The target is a nucleotidyltransferase from a bacterium of the candidate phyla; the sequence shown may be only one domain of it. The binder is a 63-residue minibinder.

Target sequence: MNNALESITDDFNKALNRLSEALELAPTRIHKDATIQRFEFCFELSWKTIKLFLNNQGIECKSPRDCFRRAADYGLIDNPARWFDFLDARNLIAHTYNIKTADKIYKKAAIFRKNAQKLLNELKEQ

Starting binder, the first incumbent: MTKETLEKGIATYRRLYREKGYSPEEAVLRTIRDLYAQVPNIENFDVKQELFDFLLRRAEELL

Here is the predicted structure of the unmutated complex.
Amino acid sequence: MNNALESITDDFNKALNRLSEALELAPTRIHKDATIQRFEFCFELSWKTIKLFLNNQGIECKSPRDCFRRAADYGLIDNPARWFDFLDARNLIAHTYNIKTADKIYKKAAIFRKNAQKLLNELKEQ
Amino acid sequence: MTKETLEKGIATYRRLYREKGYSPEEAVLRTIRDLYAQVPNIENFDVKQELFDFLLRRAEELL
């Protein structure tokens, strides 16, 4: 693992830890908003880490969806459809943010955390 | 961006939301969401995390 990939992977790990901490808080409106922010930030790092990893293997991907598809082909993740669902949740933050969408994103953030941990573990084994 | 800048933003945006008729709770929530969005423009990862943590603590204190 080179320095750039090591650096972004470490940032991804730190961001995932912060998301995990937020998910352990009582699910008040404040804590759900904090969790959603940490989800958005961690999600961006997850696909950018995948992108850099694949680029180092000679595989280019230019969008989150393409990167998740390529990651599945490479064996970094086992189900790209699940990651497409996380992308949909991330996009809801940018377009419409209200109580109903916040609860939906909060639930997806909990699922994302477990899948992101698996991805992080796989990246470290490479 | 600094914690001092974020604290000034908290006071300013809360006042503006209250003037628009939002409840004290809604004013805090909307203020914190707006300020979260401004933090990612900072390059340093550790500073971003520190500022995210600061905003969470301030939200908890204000509500």

Every structure and every binding outcome below was computed; nothing was measured in the laboratory.

## Candidate 1: positions 46, 56 and 59

When p.Asp46Val, p.Leu56Phe and p.Ala59Pro were introduced together into the incumbent, predicted binding to the target was greatly weakened, and the incumbent stayed. All three sit on binder helix 3. Asp46 had formed a salt bridge with target Lys14, Leu56 had packed against target Ala34, and Ala59 against target Ile30. The new complex was not modelled reliably enough to read contacts. Valine has no charge to offer Lys14, which probably contributed, but the three effects cannot be separated.

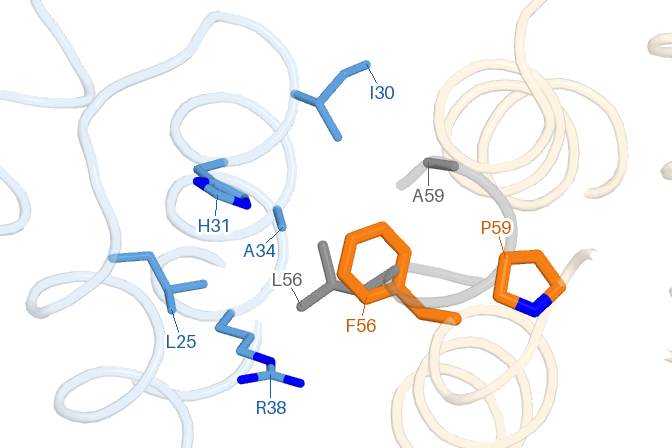
p.Leu56Phe and p.Ala59Pro near target Ile30, His31 and Ala34, with the old side chains in gray, the new ones in orange and the target's residues in blue. Throughout, dashed lines are the polar contacts of just the one model drawn; some don't hold up in repeat predictions, and the text doesn't count them.

## Candidate 2: position 56

Relative to the incumbent, p.Leu56Gln alone was predicted to disfavor complex formation with the target, by a plain margin, and was not kept. Gln56 still touched target Ala34 and added a hydrogen bond to target Arg38, while binder Tyr36 gained contact with target Asp33. These additions did not compensate. A likely reason is that a polar side chain suits the small, nonpolar Ala34 less well than leucine does.

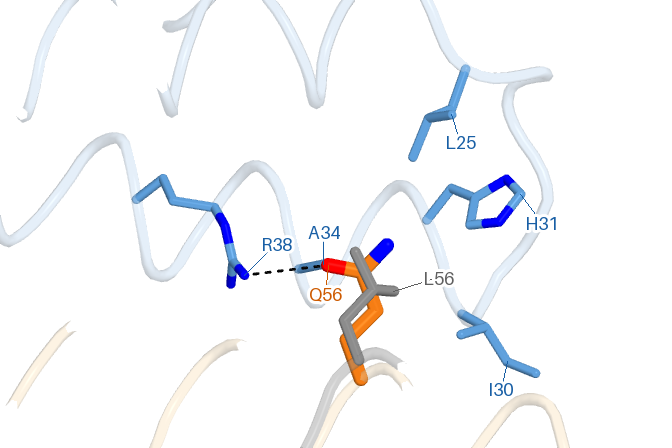
p.Leu56Gln on helix 3, beside target Ala34 and Arg38.

## Candidate 3: position 53

Comment attached to p.Asp53Arg: predicted to hurt binding, and severely. The incumbent was retained. On helix 3, Asp53 had made salt bridges with two target arginines, Arg18 and Arg38. The mutation replaced a negative charge with a positive one, so repulsion probably took the place of attraction. No trustworthy pose emerged for the variant, so its actual contacts are unknown.

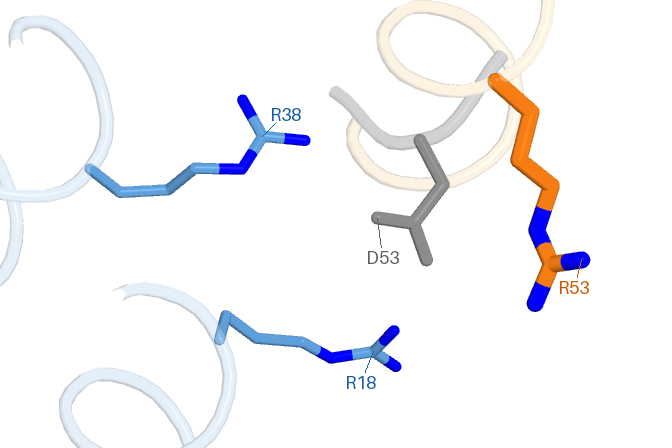
p.Asp53Arg laid onto the earlier design's pose, facing target Arg18 and Arg38.

## Candidate 4: positions 56, 59 and 60

Modelling suggested that p.Leu56Ser, p.Ala59Tyr and p.Glu60Asp, made together, loosened binding to the target by a large margin, so the incumbent stood. In it, Leu56 covered target Ala34, Ala59 touched target Ile30, and Glu60 hydrogen-bonded to target His31. The variant's pose was too uncertain to show what became of these contacts. Serine is smaller and more polar than leucine, which may have cost nonpolar contact, but this trial cannot assign blame among the three.

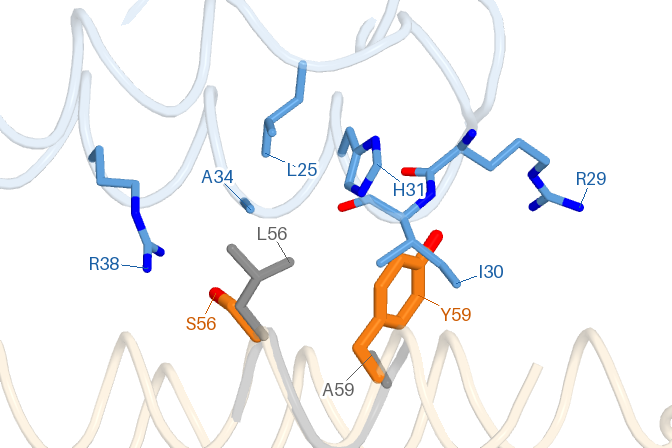
p.Leu56Ser and p.Ala59Tyr laid onto the earlier design's pose, near target Ile30, His31 and Ala34.

## Candidate 5: position 59

If one made p.Ala59Gly in this binder, predicted binding to the target went up, and by a large margin. This candidate became the new incumbent. Gly59, on helix 3, has no side chain beyond a hydrogen, and its contact with target Ile30 shrank to almost nothing. Binder Ile32, on helix 2, now packed against Ile30 instead, while binder Arg33 gave up its packing on target Asp33. Relief of crowding near Ile30 is one possible reason, but these modest contact changes do not account for so large a gain.

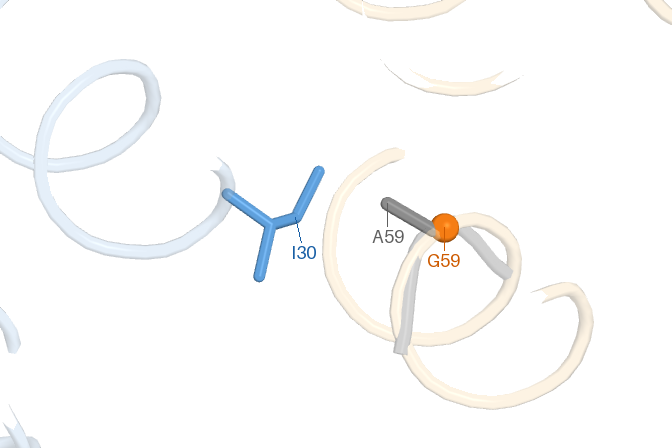
p.Ala59Gly beside target Ile30.

## Candidate 6: position 26

Under p.Glu26Tyr, the predicted affinity of this binder moved sharply downward, and the Gly59 incumbent remained. Glu26, on helix 2, had formed a salt bridge with target Arg29. Tyrosine is aromatic but uncharged, so the loss of that ionic partner is the likeliest explanation. The variant gave no dependable pose against which to check it.

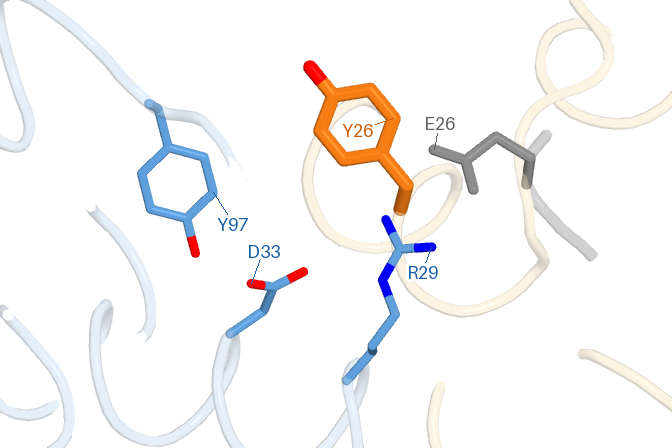
p.Glu26Tyr laid onto the earlier design's pose, near target Arg29, Asp33 and Tyr97.

## Candidate 7: position 36

When p.Tyr36Trp was introduced into the incumbent, predicted binding to the target was plainly weakened, and the mutation was dropped. Tyr36, on helix 2, had packed against target Ala34 and Gln37. Trp36 kept Ala34 but exchanged Gln37 for target Asp33. Elsewhere, binder Gln49 gained a hydrogen bond to target Arg38, and binder Leu56 reached target Ile30. The larger ring system may fit this spot less well, though the contacts alone do not settle it.

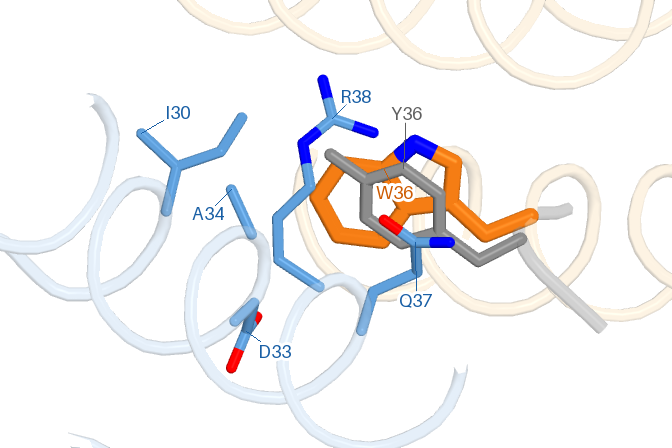
p.Tyr36Trp near target Asp33, Ala34 and Gln37.

## Candidate 8: positions 32, 51 and 56

Relative to the incumbent, the combination p.Ile32Phe, p.Leu51Ile and p.Leu56Ser was predicted to disfavor complex formation strongly. The incumbent was unchanged. Ile32, on helix 2, had packed on target Ile30, and Leu56, on helix 3, on target Ala34; Leu51, also on helix 3, had no steady target contact. The modelled pose was not dependable. Losing leucine's nonpolar bulk at position 56 may have mattered, but the other two mutations could have contributed.

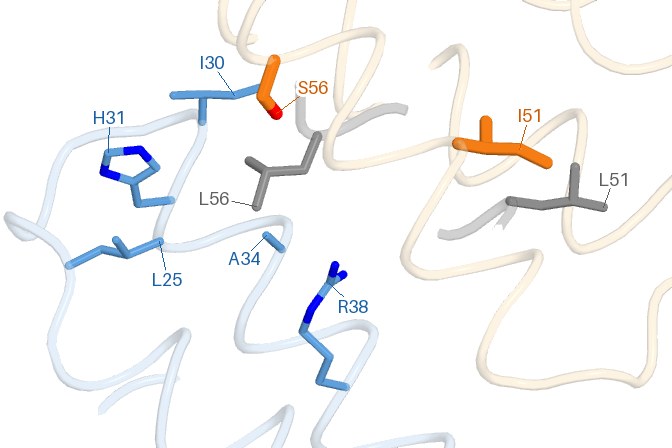
p.Leu56Ser and p.Leu51Ile laid onto the earlier design's pose, near target Ile30, Ala34 and Arg38.

## Candidate 9: position 60

Comment attached to p.Glu60Asp: predicted to hurt binding, by a wide margin. The incumbent was kept. Glu60, near the end of helix 3, had both packed on target His31 and hydrogen-bonded to it. Aspartate carries the same charge on a side chain one carbon shorter, so length, not charge, seems to be what mattered. How the contact failed, if it did, cannot be seen, because the variant's pose was unreliable.

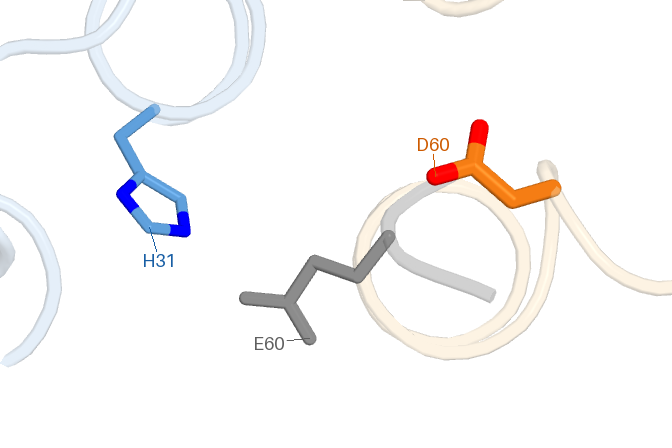
p.Glu60Asp laid onto the earlier design's pose, beside target His31.

## Candidate 10: positions 48, 52 and 56

Modelling suggested that p.Lys48Val, p.Phe52Gln and p.Leu56Met together loosened binding to the target greatly, and the incumbent held. All three lie on helix 3. Lys48 had packed on target Phe41, Phe52 on target Gln37 and Phe41, and Leu56 on target Ala34. Replacing aromatic Phe52 with a polar glutamine probably cost contact with Phe41, but no confident structure was available, and the shares of the three remain unknown.

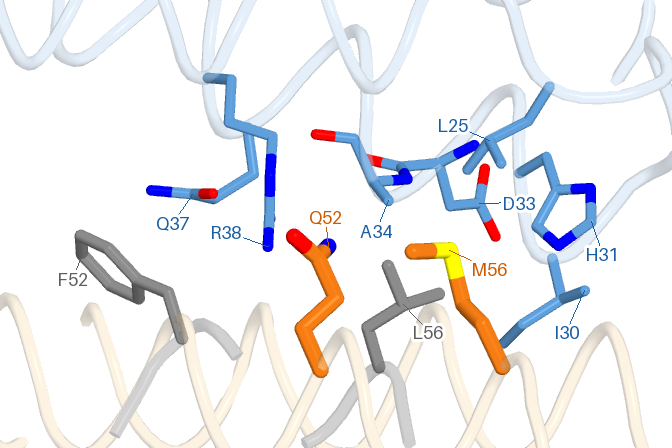
p.Phe52Gln and p.Leu56Met laid onto the earlier design's pose, near target Ala34, Gln37 and Arg38.

## Candidate 11: position 49

If one made p.Gln49Met in this binder, predicted binding to the target stayed put, and the incumbent was not replaced. Gln49, on helix 3, had only grazed target Arg18 and Phe41. Met49 packed against both. Methionine's longer, less polar side chain plausibly explains the added contact, yet that contact brought no predicted benefit by itself.

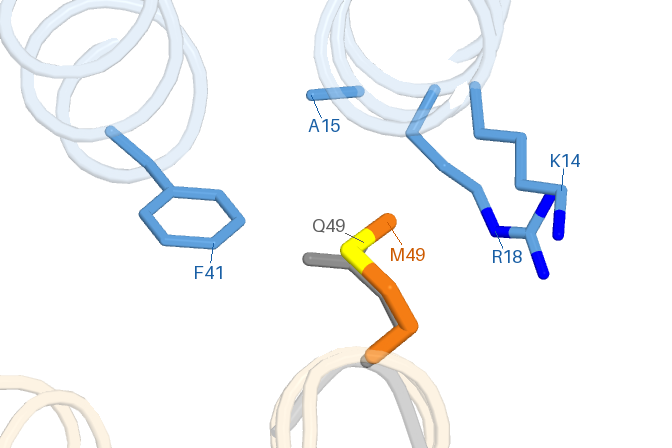
p.Gln49Met near target Arg18 and Phe41.

## Candidate 12: position 57

Under p.Arg57Lys, the predicted affinity of this binder did not move appreciably, and the incumbent was left as it was. Position 57, on helix 3, had no steady contact with the target before or after the mutation. Both side chains are long and positively charged, so a neutral result is unsurprising.

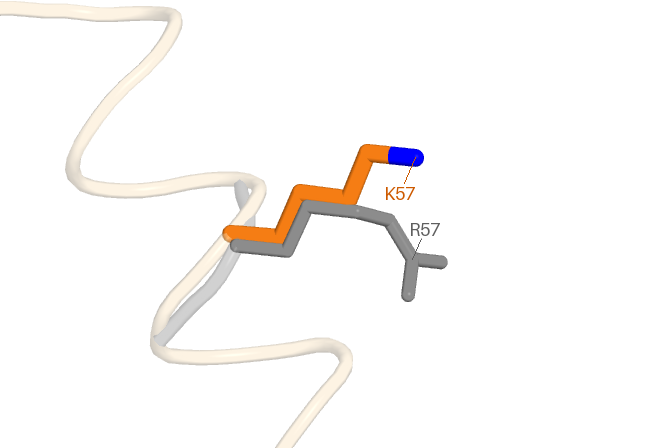
p.Arg57Lys on helix 3, with no target residue close enough to be drawn.

## Candidate 13: positions 36, 45 and 53

When p.Tyr36Asp, p.Phe45Gln and p.Asp53Trp were introduced together into the incumbent, predicted binding was greatly weakened, and none was adopted. Tyr36 had packed on target Ala34 and Gln37. Phe45, on helix 3, had packed on target Asp11, Lys14, Ala15 and Phe41, and Asp53 had bridged target Arg18 and Arg38. Tryptophan cannot supply Asp53's negative charge, a probable factor. With no reliable pose, the individual contributions stay unresolved.

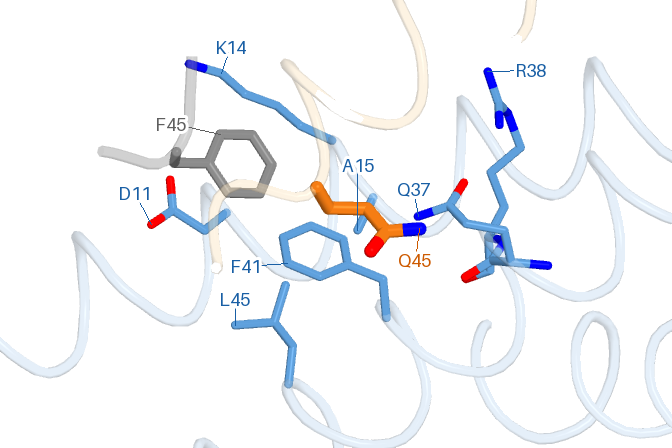
p.Phe45Gln laid onto the earlier design's pose, among target Asp11, Lys14, Ala15 and Phe41.

## Candidate 14: positions 33, 45 and 63

Relative to the incumbent, p.Arg33Val, p.Phe45Asn and p.Leu63Asp together were predicted to disfavor complex formation strongly, so the incumbent continued. Arg33, on helix 2, had packed on target Tyr97 while lying close to the like-charged target Arg29. Phe45 had packed on target Asp11, Lys14, Ala15 and Phe41, and Leu63, in the C-terminal loop, on target Ile30. A charged aspartate is a poor match for nonpolar Ile30, which may be part of the cause. The new pose could not be trusted.

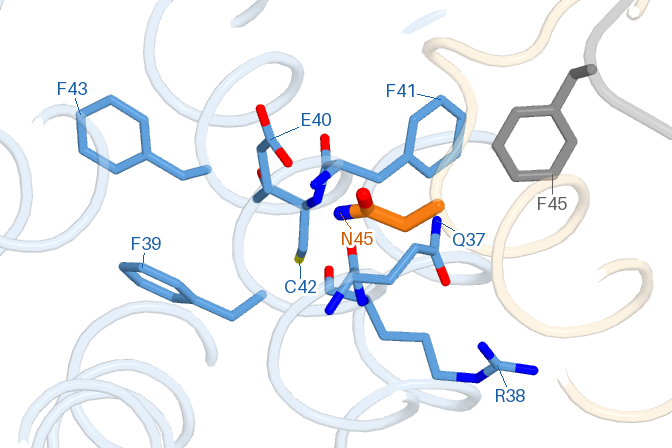
p.Phe45Asn laid onto the earlier design's pose, near target Gln37, Arg38 and Phe41.

## Candidate 15: positions 38, 40 and 49

Comment attached to p.Gln38Glu, p.Pro40Ala and p.Gln49Met as a set: predicted to help binding, by a clear margin. This candidate became the new incumbent. Positions 38 and 40, on helix 2, had no steady target contact before or after. Met49 again packed on target Arg18 and Phe41. Binder Arg33 regained packing on target Asp33, and binder Asp53 added packing on target Arg18, while binder Phe45 lost target Ala15. Since p.Gln49Met alone had been neutral, the gain probably needed one or both helix 2 mutations, but which one is unresolved.

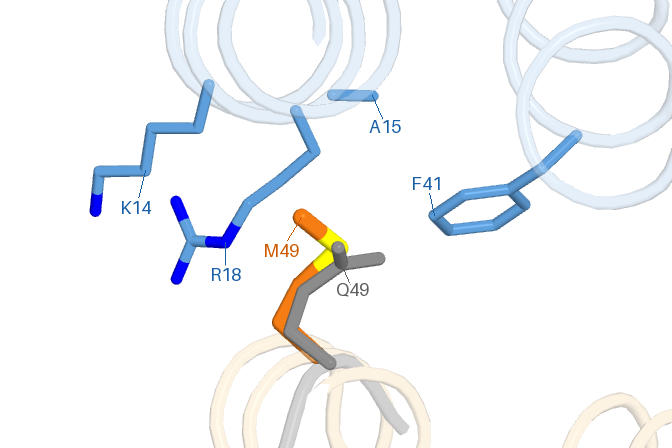
p.Gln49Met near target Arg18 and Phe41.

## Candidate 16: positions 29, 48 and 60

The modelled complex suggested that p.Leu29Ala, p.Lys48Arg and p.Glu60Asp together loosened binding to the target by a large margin, and the incumbent stayed. On helix 2, Ala29 kept contact with target Arg29 but lost target Ile30, as expected for a smaller side chain. On helix 3, Arg48 still packed on target Phe41, and Asp60 kept its packing and hydrogen bond with target His31. Two salt bridges disappeared elsewhere: binder Arg33 with target Asp33, and binder Asp46 with target Lys14. No single mutation can be held responsible.

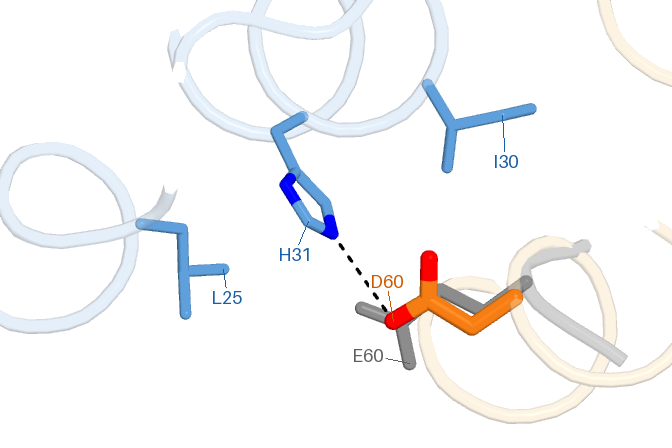
p.Glu60Asp near target Ile30 and His31.

## Candidate 17: position 53

If one made p.Asp53Trp in this binder, predicted binding to the target went down steeply, and the mutation was rejected. Asp53 had packed on target Arg18 and bridged both Arg18 and Arg38. Trp53 barely met Arg38. Binder Phe45 recovered contact with target Ala15, but the backbone hydrogen bond from binder Phe52 to Arg38 vanished. The loss of negative charge between two arginines is the most likely reason.

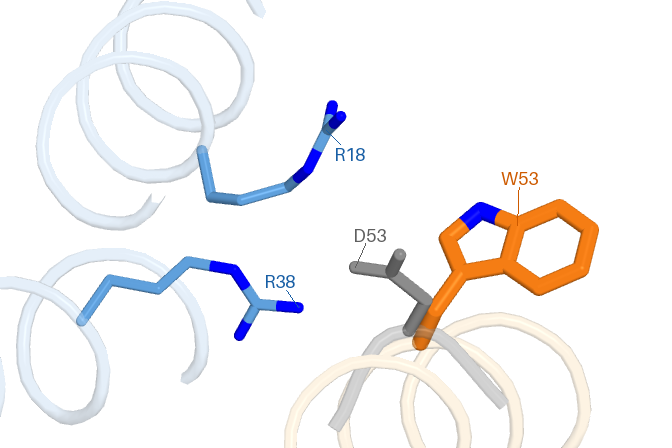
p.Asp53Trp near target Arg18 and Arg38.

## The final design

The overall best was the incumbent set by candidate 15. It differed from the start by p.Gln38Glu, p.Pro40Ala, p.Gln49Met and p.Ala59Gly, and its predicted binding was far stronger.

Final binder: MTKETLEKGIATYRRLYREKGYSPEEAVLRTIRDLYAEVANIENFDVKMELFDFLLRRGEELL

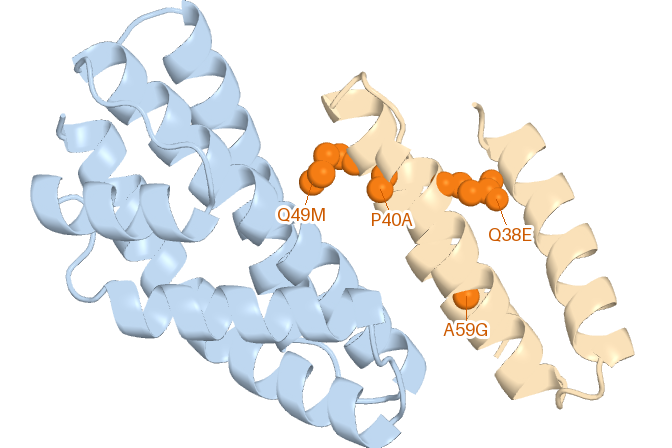
The whole final complex, with the target in pale blue, the binder in pale orange and the side chains that differ from the start as orange spheres.

## What this target wants from a binder

The predictions favor acids opposite the target's basic residues. Asp53, facing Arg18 and Arg38, is the best supported: arginine and tryptophan each failed there alone. Glu26 opposite Arg29 lost badly to tyrosine. Glu60 at His31 appears to need its full length, since aspartate alone was much worse, although a later model kept the same contacts. Asp46 opposite Lys14 fits the pattern, but was mutated only in company.

Between these charges, the target offers nonpolar surface at Ile30, Ala34 and Phe41. Leucine at 56 is favored over glutamine, and tyrosine at 36 over tryptophan. Leu29, Phe45, Phe52 and Leu63 also make nonpolar contacts, but they were changed only within groups, so their individual importance is unproven.

Position 59 favors glycine over alanine; proline and tyrosine appeared there only in failed groups. Position 49 tolerates methionine, and position 57 accepts lysine. The changes at 38 and 40 deserve separate tests. Above all, the predictions advise against removing or reversing the acid at 53, and against assuming that an added contact means tighter binding.